Nanobody mutations on the surface of cytidine deaminase

The nanobody covers a patch of cytidine deaminase made up of the N-terminal loop, the helix that follows it, and several strands with their connecting loops. The patch offers nonpolar side chains, exposed backbone and a few polar groups. All the structures and binding outcomes here come from computation, and none has been measured.

Target sequence: MGKLMSLTDADCEKLLAAAVQASAHAYAPYSRYKVGAALLSADGRIFSGCNVENENIGSGICAERTAVVKAISEGATNFVACAVACATDFRCYPCGLCRQFLSEFGAGLIIIVREENGYSIKTIGELLPKP

Starting nanobody: QVQLQESGGGLVQAGGSLRLSCAASGSDGVILSFGWYRQAPGKEREQVAGIHILGTTNYADSVKGRFTISRDNDTVYLQMNSLKPEDTAVYYCAADIGNLGDKFREDRYWGQGTQVTVSS

This is the structural model for those sequences.
Amino acid sequence: MGKLMSLTDADCEKLLAAAVQASAHAYAPYSRYKVGAALLSADGRIFSGCNVENENIGSGICAERTAVVKAISEGATNFVACAVACATDFRCYPCGLCRQFLSEFGAGLIIIVREENGYSIKTIGELLPKP
Amino acid sequence: QVQLQESGGGLVQAGGSLRLSCAASGSDGVILSFGWYRQAPGKEREQVAGIHILGTTNYADSVKGRFTISRDNDTVYLQMNSLKPEDTAVYYCAADIGNLGDKFREDRYWGQGTQVTVSS
């Protein structure tokens, strides 16, 4: 692993904690599965989001997209990392729709998720299926 | 391409202060961290201070309490107080810049250095 130490363990834990905190606000009456996200923009701001379900599954929005929409609406358009957390679970990776949505902002976007022993880092490109 | 321009070096008496600055330009990527490094004659380059995108800082033990790193967008500063002759060195600015193309890449860029000389 030849990764440079530009995002510290403390940075990653801060983003994960923000994602956990955001998950508490989720509107998930149908699945009861609460997800939070924390999106780091290039200017150092953190934009959090949570999933908001709808009775029509196609009308809901995931935590990651909520965070992106908030960031864009506030003028932040260049992103570094997105931490994703489920309040009680590990390896809470973005769903396929969210992976595709996030890839618009660069296949190199870093995705951070909790593991049993710390966290893992992958790029959004690594998470997309290849033909 | 990325260019780092240092300024603020010079000659100062022991106990004095200097403030170094370093402006980054030409970056298409995201500056994930800045660092200040120094190299005295005959010695290896050592990190003096670092500042990361979320504001976390770190310092070499030899400068803790005397030096302060700070950042304003694409400019990084090093406030050096209570300077000692042992602080005499060429000081280099470094930036770690991430690029989010088809995969994440991170490259380190260096300034040309600025001389700091502390006389007794």
């Amino acid at each position: 692993m030849g990764k440079l130490m530009s995002l510290t363990d403390a940075d990653c834990e801060k983003l994960l904690a923000a994602a956990v905190q955001a998950s508490a606000h989720a509107y998930a009456p149908y699945s009861r599965y609460k997800v939070g996200a924390a999106l780091l923009s290039a200017d150092g701001r953190i934009f959090s989001g949570c999933n908001v379900e709808n009775e029509n599954i196609g009308s809901g929005i995931c935590a990651e997209r909520t965070a992106v929409v908030k960031a864009i609406s506030e003028g932040a358009t260049n992103f570094v990392a997105c931490a994703v957390a489920c309040a009680t679970d590990f390896r809470c990776y973005p769903c396929g729709l969210c992976r595709q949505f996030l890839s618009e902002f660069g296949a190199g976007l870093i995705i951070i998720v909790r593991e049993e022993n710390g966290y893992s880092i992958k790029t959004i490109g690594e998470l997309l299926p290849k033909p | 391409q990325v260019q780092l321009q240092e300024s603020g070096g010079g000659l100062v008496q022991a106990g004095g202060s200097l403030r170094l600055s370093c402006a980054a330009s030409g970056s298409d990527g995201v500056i994930l961290s800045f660092g200040w490094y120094r190299q005295a004659p005959g010695k290896e380059r050592e990190q003096v201070a670092g500042i990361h995108i979320l504001g976390t800082t770190n310092y070499a033990d030899s400068v803790k309490g005397r030096f302060t790193i700070s950042r304003d967008n694409d400019t990084v500063y090093l406030q050096m107080n209570s300077l000692k002759p042992e602080d005499t060195a060429v000081y280099y600015c470094a930036a770690d810049i991430g690029n989010l193309g088809d995969k994440f890449r991170e490259d380190r860029y260096w300034g040309q250095g600025t001389q700091v000389t502390v006389s007794s």

Numbering is sequential along each chain and follows no antibody scheme. Every mutation is in the binder, and each mutant is made from, and compared with, the current lead, initially the starting nanobody.

1. E106R reverses the charge of a CDR3 glutamate that lies against target L4 and S6 and hydrogen-bonds to S6. After E106R, the binder is predicted to bind more loosely, so E106 stays. The mutant cannot be placed reliably on the target. Arginine is longer and donates hydrogen bonds where glutamate accepts them, which may suit the serine poorly.

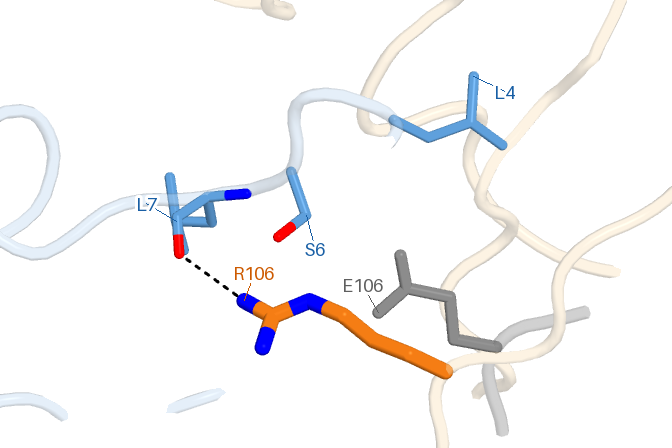
E106R beside target L4, S6 and L7, with the old side chain gray, the new one orange and target residues blue. Only one of the repeated predictions is pictured each time, with dashes for its possible hydrogen bonds; the text counts only contacts that most of the models share.

2. D102V replaces a CDR3 aspartate that only grazes target A107 and G108. With D102V, predicted binding weakens, and the lead is unchanged. No dependable pose emerges, and such marginal contacts do not explain the loss. A branched, nonpolar residue may be awkward at this point in the loop.

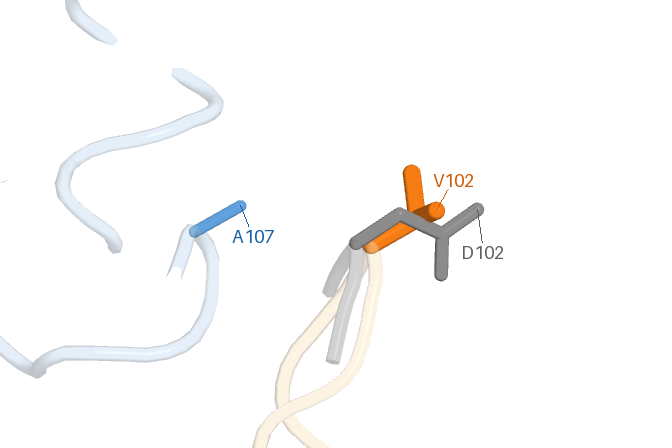
D102V near target A107.

3. L100H changes a CDR3 leucine that rests on target G108 and makes a backbone hydrogen bond with it. Binding to the target under L100H is predicted to be impaired, and the mutation is dropped. The binding mode becomes uncertain, perhaps because a polar ring fits this site less well than an aliphatic side chain.

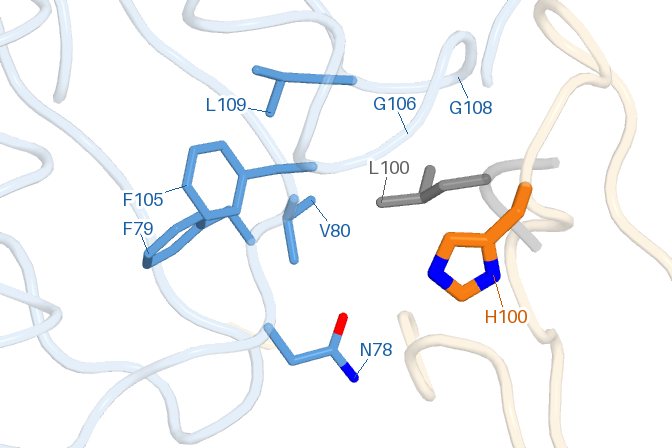
L100H with target V80, G108, L109 and their neighbors.

4. L100V shortens that leucine, while F104Y adds a hydroxyl to a CDR3 ring lying on target G108 and I110. After both, the binder is expected to bind much more tightly, and this mutant becomes the current lead. V100 lacks the backbone bond but contacts target V80, G106, G108 and L109, and Y104 additionally reaches target M5. In CDR2, I53 gains target L40 and G44, and L54 a backbone hydrogen bond to target K14. The whole binder may be seating better, though this mutant cannot separate the two mutations.

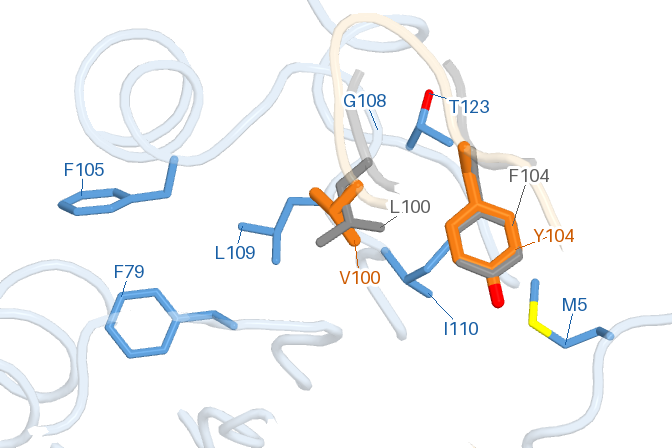
L100V and F104Y among target M5, G108, L109 and I110.

5. G98A adds a methyl to a CDR3 glycine with no consistent target contact, and D102E lengthens the aspartate skirting target A107 and G108. With the pair, predicted binding improves, and both are carried forward. A98 just brushes target V80, and E102 remains peripheral. V100 gives up target G106 but forms backbone hydrogen bonds with target A107 and G108, while G101 loses its bond to G108. A subtle change in loop shape is plausible, from either mutation or both.

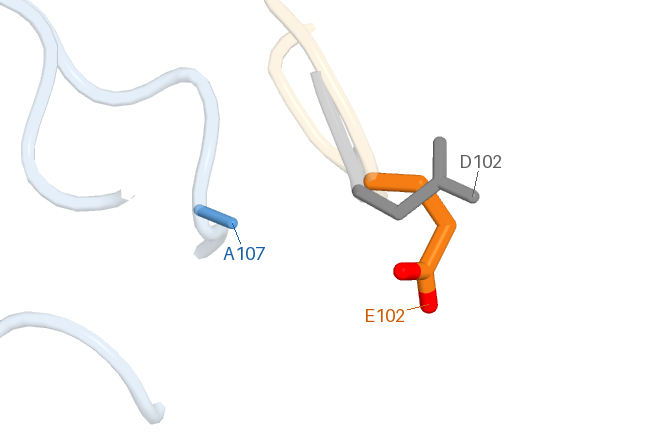
D102E near target A107.

6. H52F replaces a CDR2 histidine that touches target T8 and hydrogen-bonds to the backbone of target S6; E102P puts proline at the edge of the CDR3 contact. Binding under this pair is predicted to be severely impaired, and neither is kept. The complex has no reliable pose. Phenylalanine cannot make the histidine's hydrogen bond and proline constrains the backbone, so either could be responsible.

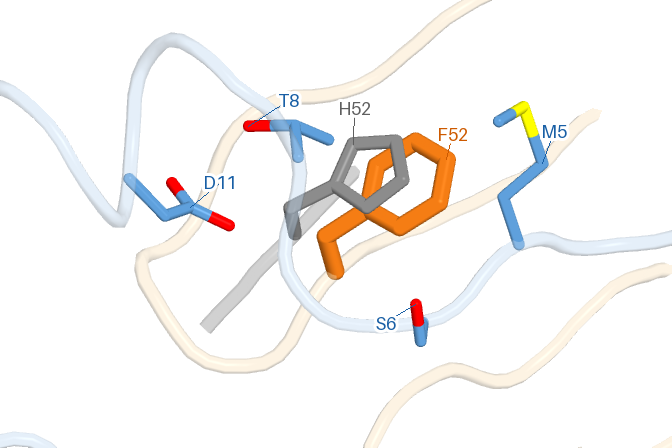
H52F beside target M5, S6, T8 and D11.

7. V100Q alters the valine that sits against target V80, G108 and L109 and bonds to the backbone of target A107 and G108. After V100Q, the binder is predicted to bind far more loosely, so valine stays. The model cannot settle on a placement. As with histidine, a larger, polar group seems ill suited to this largely nonpolar spot.

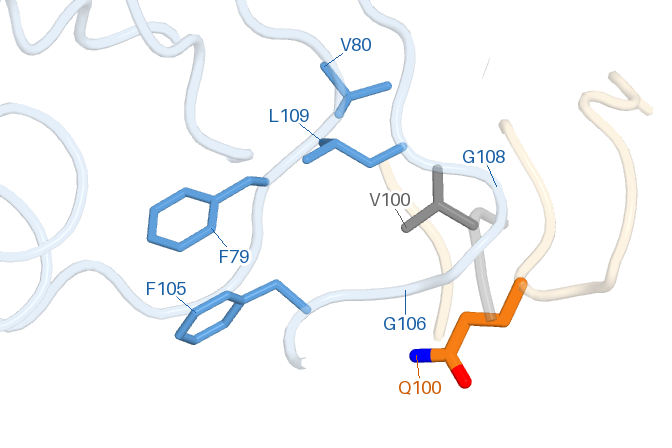
V100Q overlaid on the current lead's pose, with target V80, G108 and L109.

8. V100L restores the original leucine in place of the valine contacting target V80, G108 and L109. With V100L, modelled binding weakens, and the lead stands. Leucine keeps only target G108, with its backbone bond. Y104 gains target L4, but L32 loses target L7, I53 loses target G44, and H52 loses its bond to target S6. This single reversal suggests that valine contributed to the gain in mutant 4.

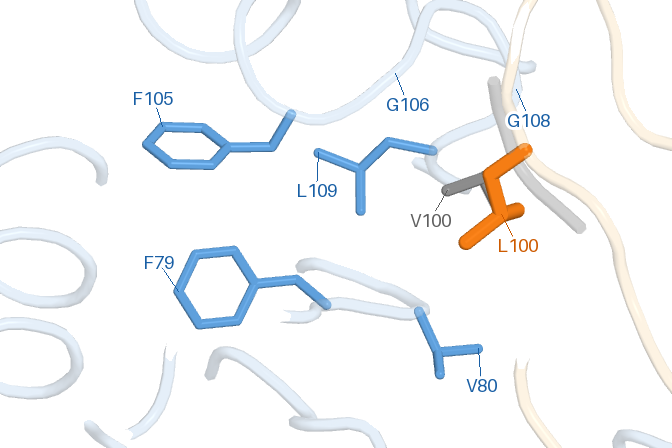
V100L with target V80, G108, L109 and their neighbors.

9. S33L enlarges a CDR1 serine that scarcely reaches target S6. Binding under S33L is predicted to be improved, making this the current lead. L33 now sits against target S6, probably filling space that the short serine left open.

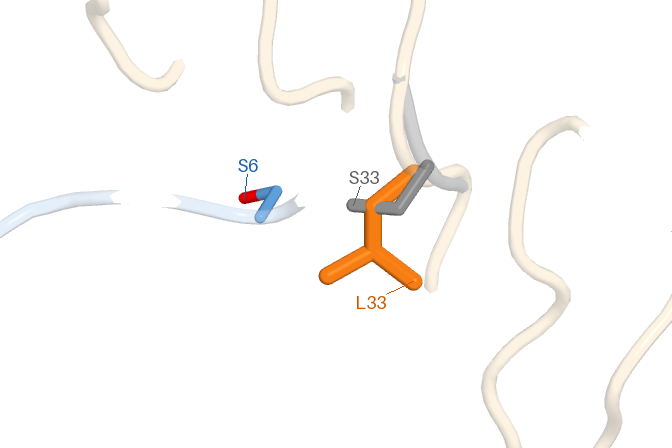
S33L beside target S6.

10. G29R puts a long, charged side chain on a CDR1 glycine that grazes target N78, and E102H replaces the glutamate at the fringe of target A107 and G108. After both, the binder is expected to bind much more loosely, and they are discarded. R29 finds no lasting partner, H102 stays marginal, and Y104 gains target L4. These contacts do not account for so large a drop.

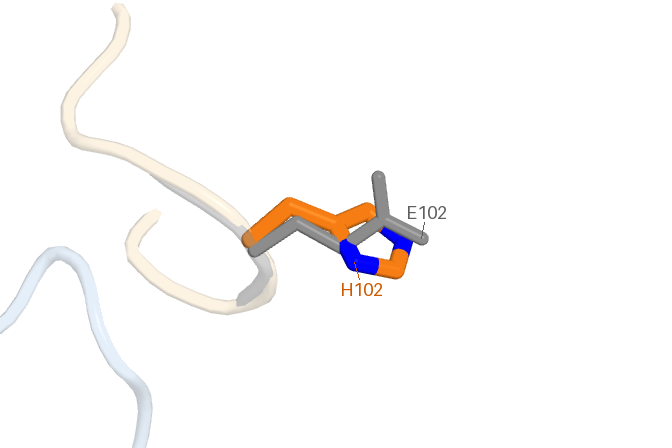
Close-up of E102H, with no target residue near enough to be drawn.

11. V100L is tried in the lead that now carries L33, where valine still contacts target V80, G108 and L109. With V100L, predicted binding again weakens, and V100 is retained. This time leucine keeps all of valine's contacts, and G101 gains a backbone bond to target G108. The preference for valine therefore holds in both backgrounds, but lost contacts cannot be its general explanation.

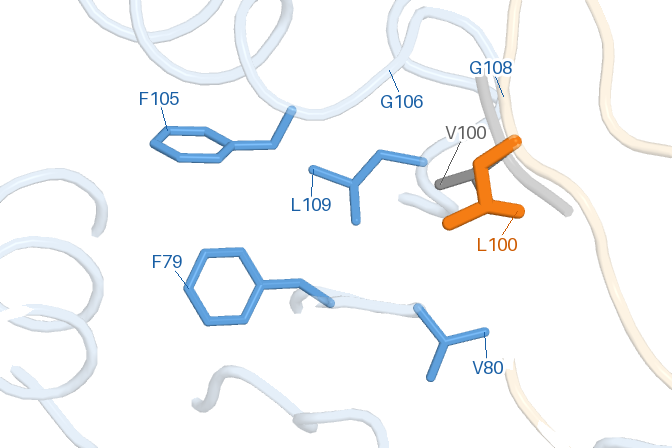
V100L among target F79, V80, G108 and L109.

12. L32I moves the branch point of a CDR1 leucine touching target S6, L7 and V80, while K103P replaces a CDR3 lysine that skims target G108. Binding under the pair is predicted to be strongly impaired, leaving the lead as it is. I32 misses target L7, and P103 has no stable contact. D28 loses its backbone bond to target N78, L33 leaves target S6, and I53 trades target L40 for A42, although G101 gains a bond to target G108. Either mutation might disturb how the loops sit.

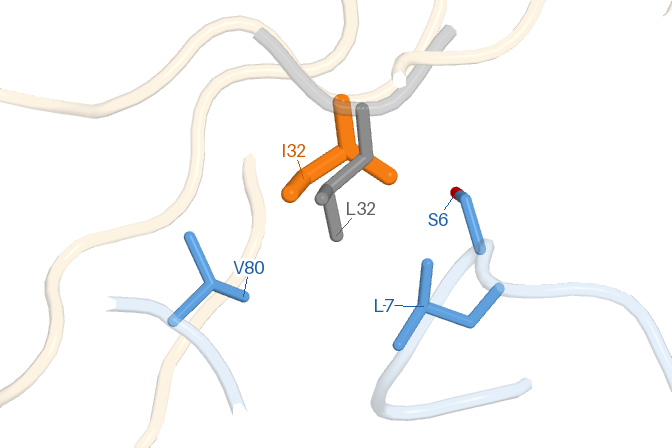
L32I beside target S6, L7 and V80.

13. G29D places an acid on the glycine near target N78, and Y104D replaces the tyrosine spanning target M1, M5, G108 and I110. After these mutations, the binder is predicted to bind far more loosely, and neither is adopted. No trustworthy pose results. Swapping a broad ring for a small charge on a nonpolar surface is a plausible cause, but G29D may contribute too.

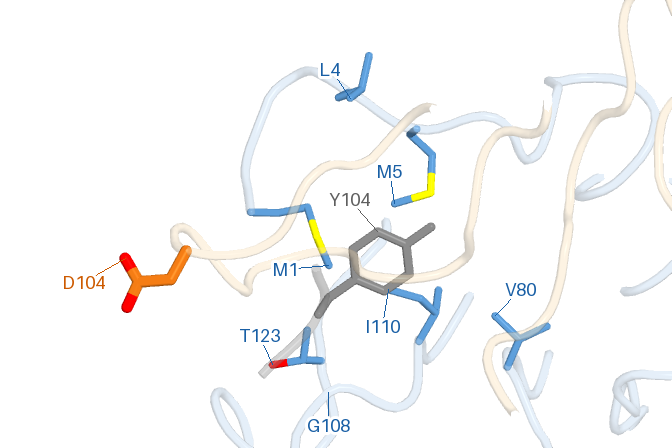
Y104D overlaid on the current lead's pose, with target M1, M5, G108 and I110.

14. K103L makes the lysine beside target G108 nonpolar, and Y104F removes the hydroxyl from the ring covering target M1, M5, G108 and I110. With both, predicted binding weakens sharply, so the lead is unchanged. The binder's placement is again uncertain. Phenylalanine did sit on this surface in the starting design, and with the lysine also changed, the loss cannot be assigned to the hydroxyl.

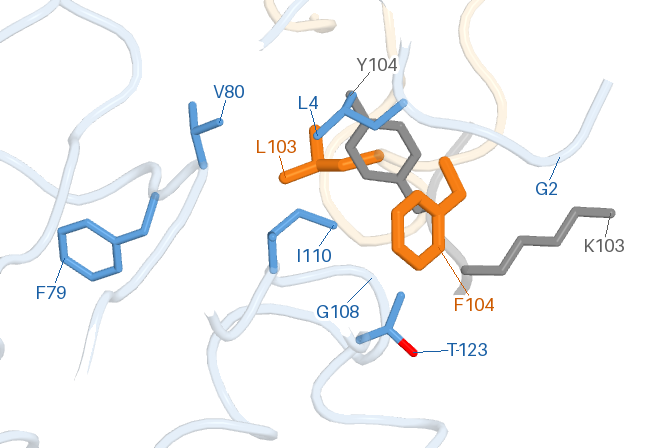
Y104F and K103L with target L4, V80, G108 and I110.

15. G29A adds just a methyl to the glycine bordering target N78. Binding under G29A is predicted to be impaired, and glycine stays. A29 remains marginal, while L33 loses target S6 and G101 gains a backbone bond to target G108. Every mutant replacing G29 fares worse, which suggests that CDR1 benefits from glycine's backbone freedom, though only this one tests the position alone.

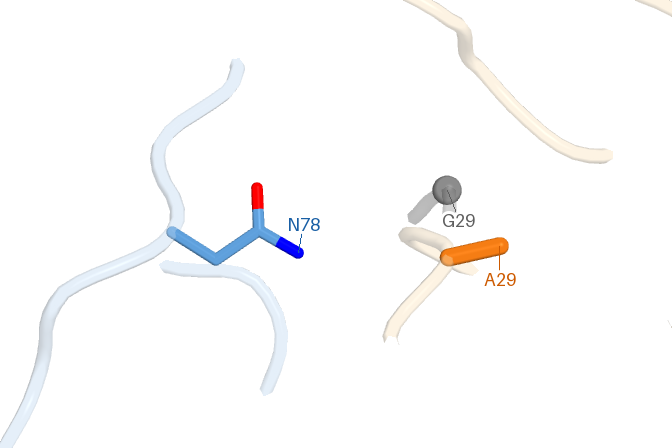
G29A near target N78.

16. D96F replaces a CDR3 aspartate that hydrogen-bonds to target S6. After D96F, the binder is expected to bind more loosely, so D96 is kept. The ring hardly meets the serine, while L33 loses target S6 and I53 loses target L40. Removing a hydrogen-bond acceptor and adding bulk probably both count against it.

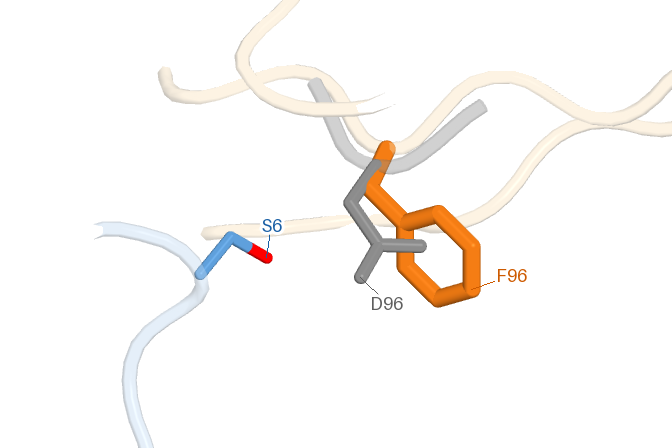
D96F beside target S6.

17. I53L swaps isomers at a CDR2 position resting on target L40 and G44. With I53L, predicted binding holds about steady, and the lead keeps isoleucine. Leucine makes the same contacts, though L54 loses target K14. This site appears to accept either shape.

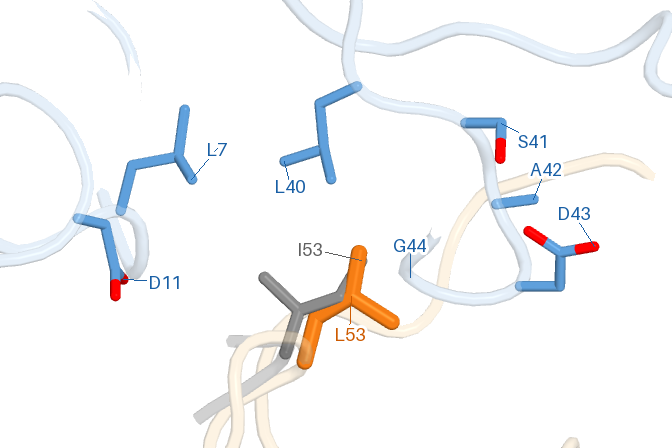
I53L with target L40, A42 and G44.

The best design overall is mutant 9, carrying S33L, G98A, L100V, D102E and F104Y. It is predicted to bind far better than the starting nanobody, and its interface is modelled with confidence.

Final nanobody: QVQLQESGGGLVQAGGSLRLSCAASGSDGVILLFGWYRQAPGKEREQVAGIHILGTTNYADSVKGRFTISRDNDTVYLQMNSLKPEDTAVYYCAADIANVGEKYREDRYWGQGTQVTVSS

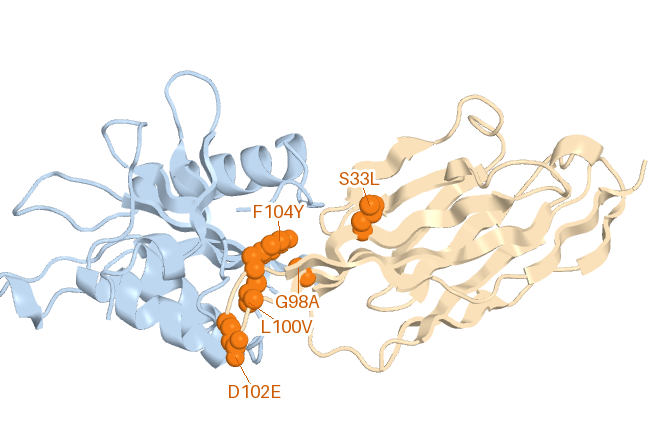
The final complex, target pale blue and binder pale orange, with side chains that differ from the start as orange spheres.

Against this target, the predictions favor a CDR3 whose backbone pairs with target A107 and G108, with a compact valine at binder position 100 against target V80 and L109. At 104 they favor an aromatic residue, tyrosine in the best design, across target M1, M5 and I110. Around target S6 they favor the hydrogen-bonding binder residues D96, E106 and H52, flanked by leucines at 32 and 33. In CDR2, isoleucine or leucine serves at 53, while L54, never varied, covers the target's helix and neighboring strands.

The predictions argue against larger or polar residues at binder position 100, arginine at 106, phenylalanine at 96 and any tested replacement of G29. Light contact does not make a position free to change: the favored designs keep an acid at 102 and lysine at 103. Proline at either site also fares poorly, though it is tested only alongside another mutation.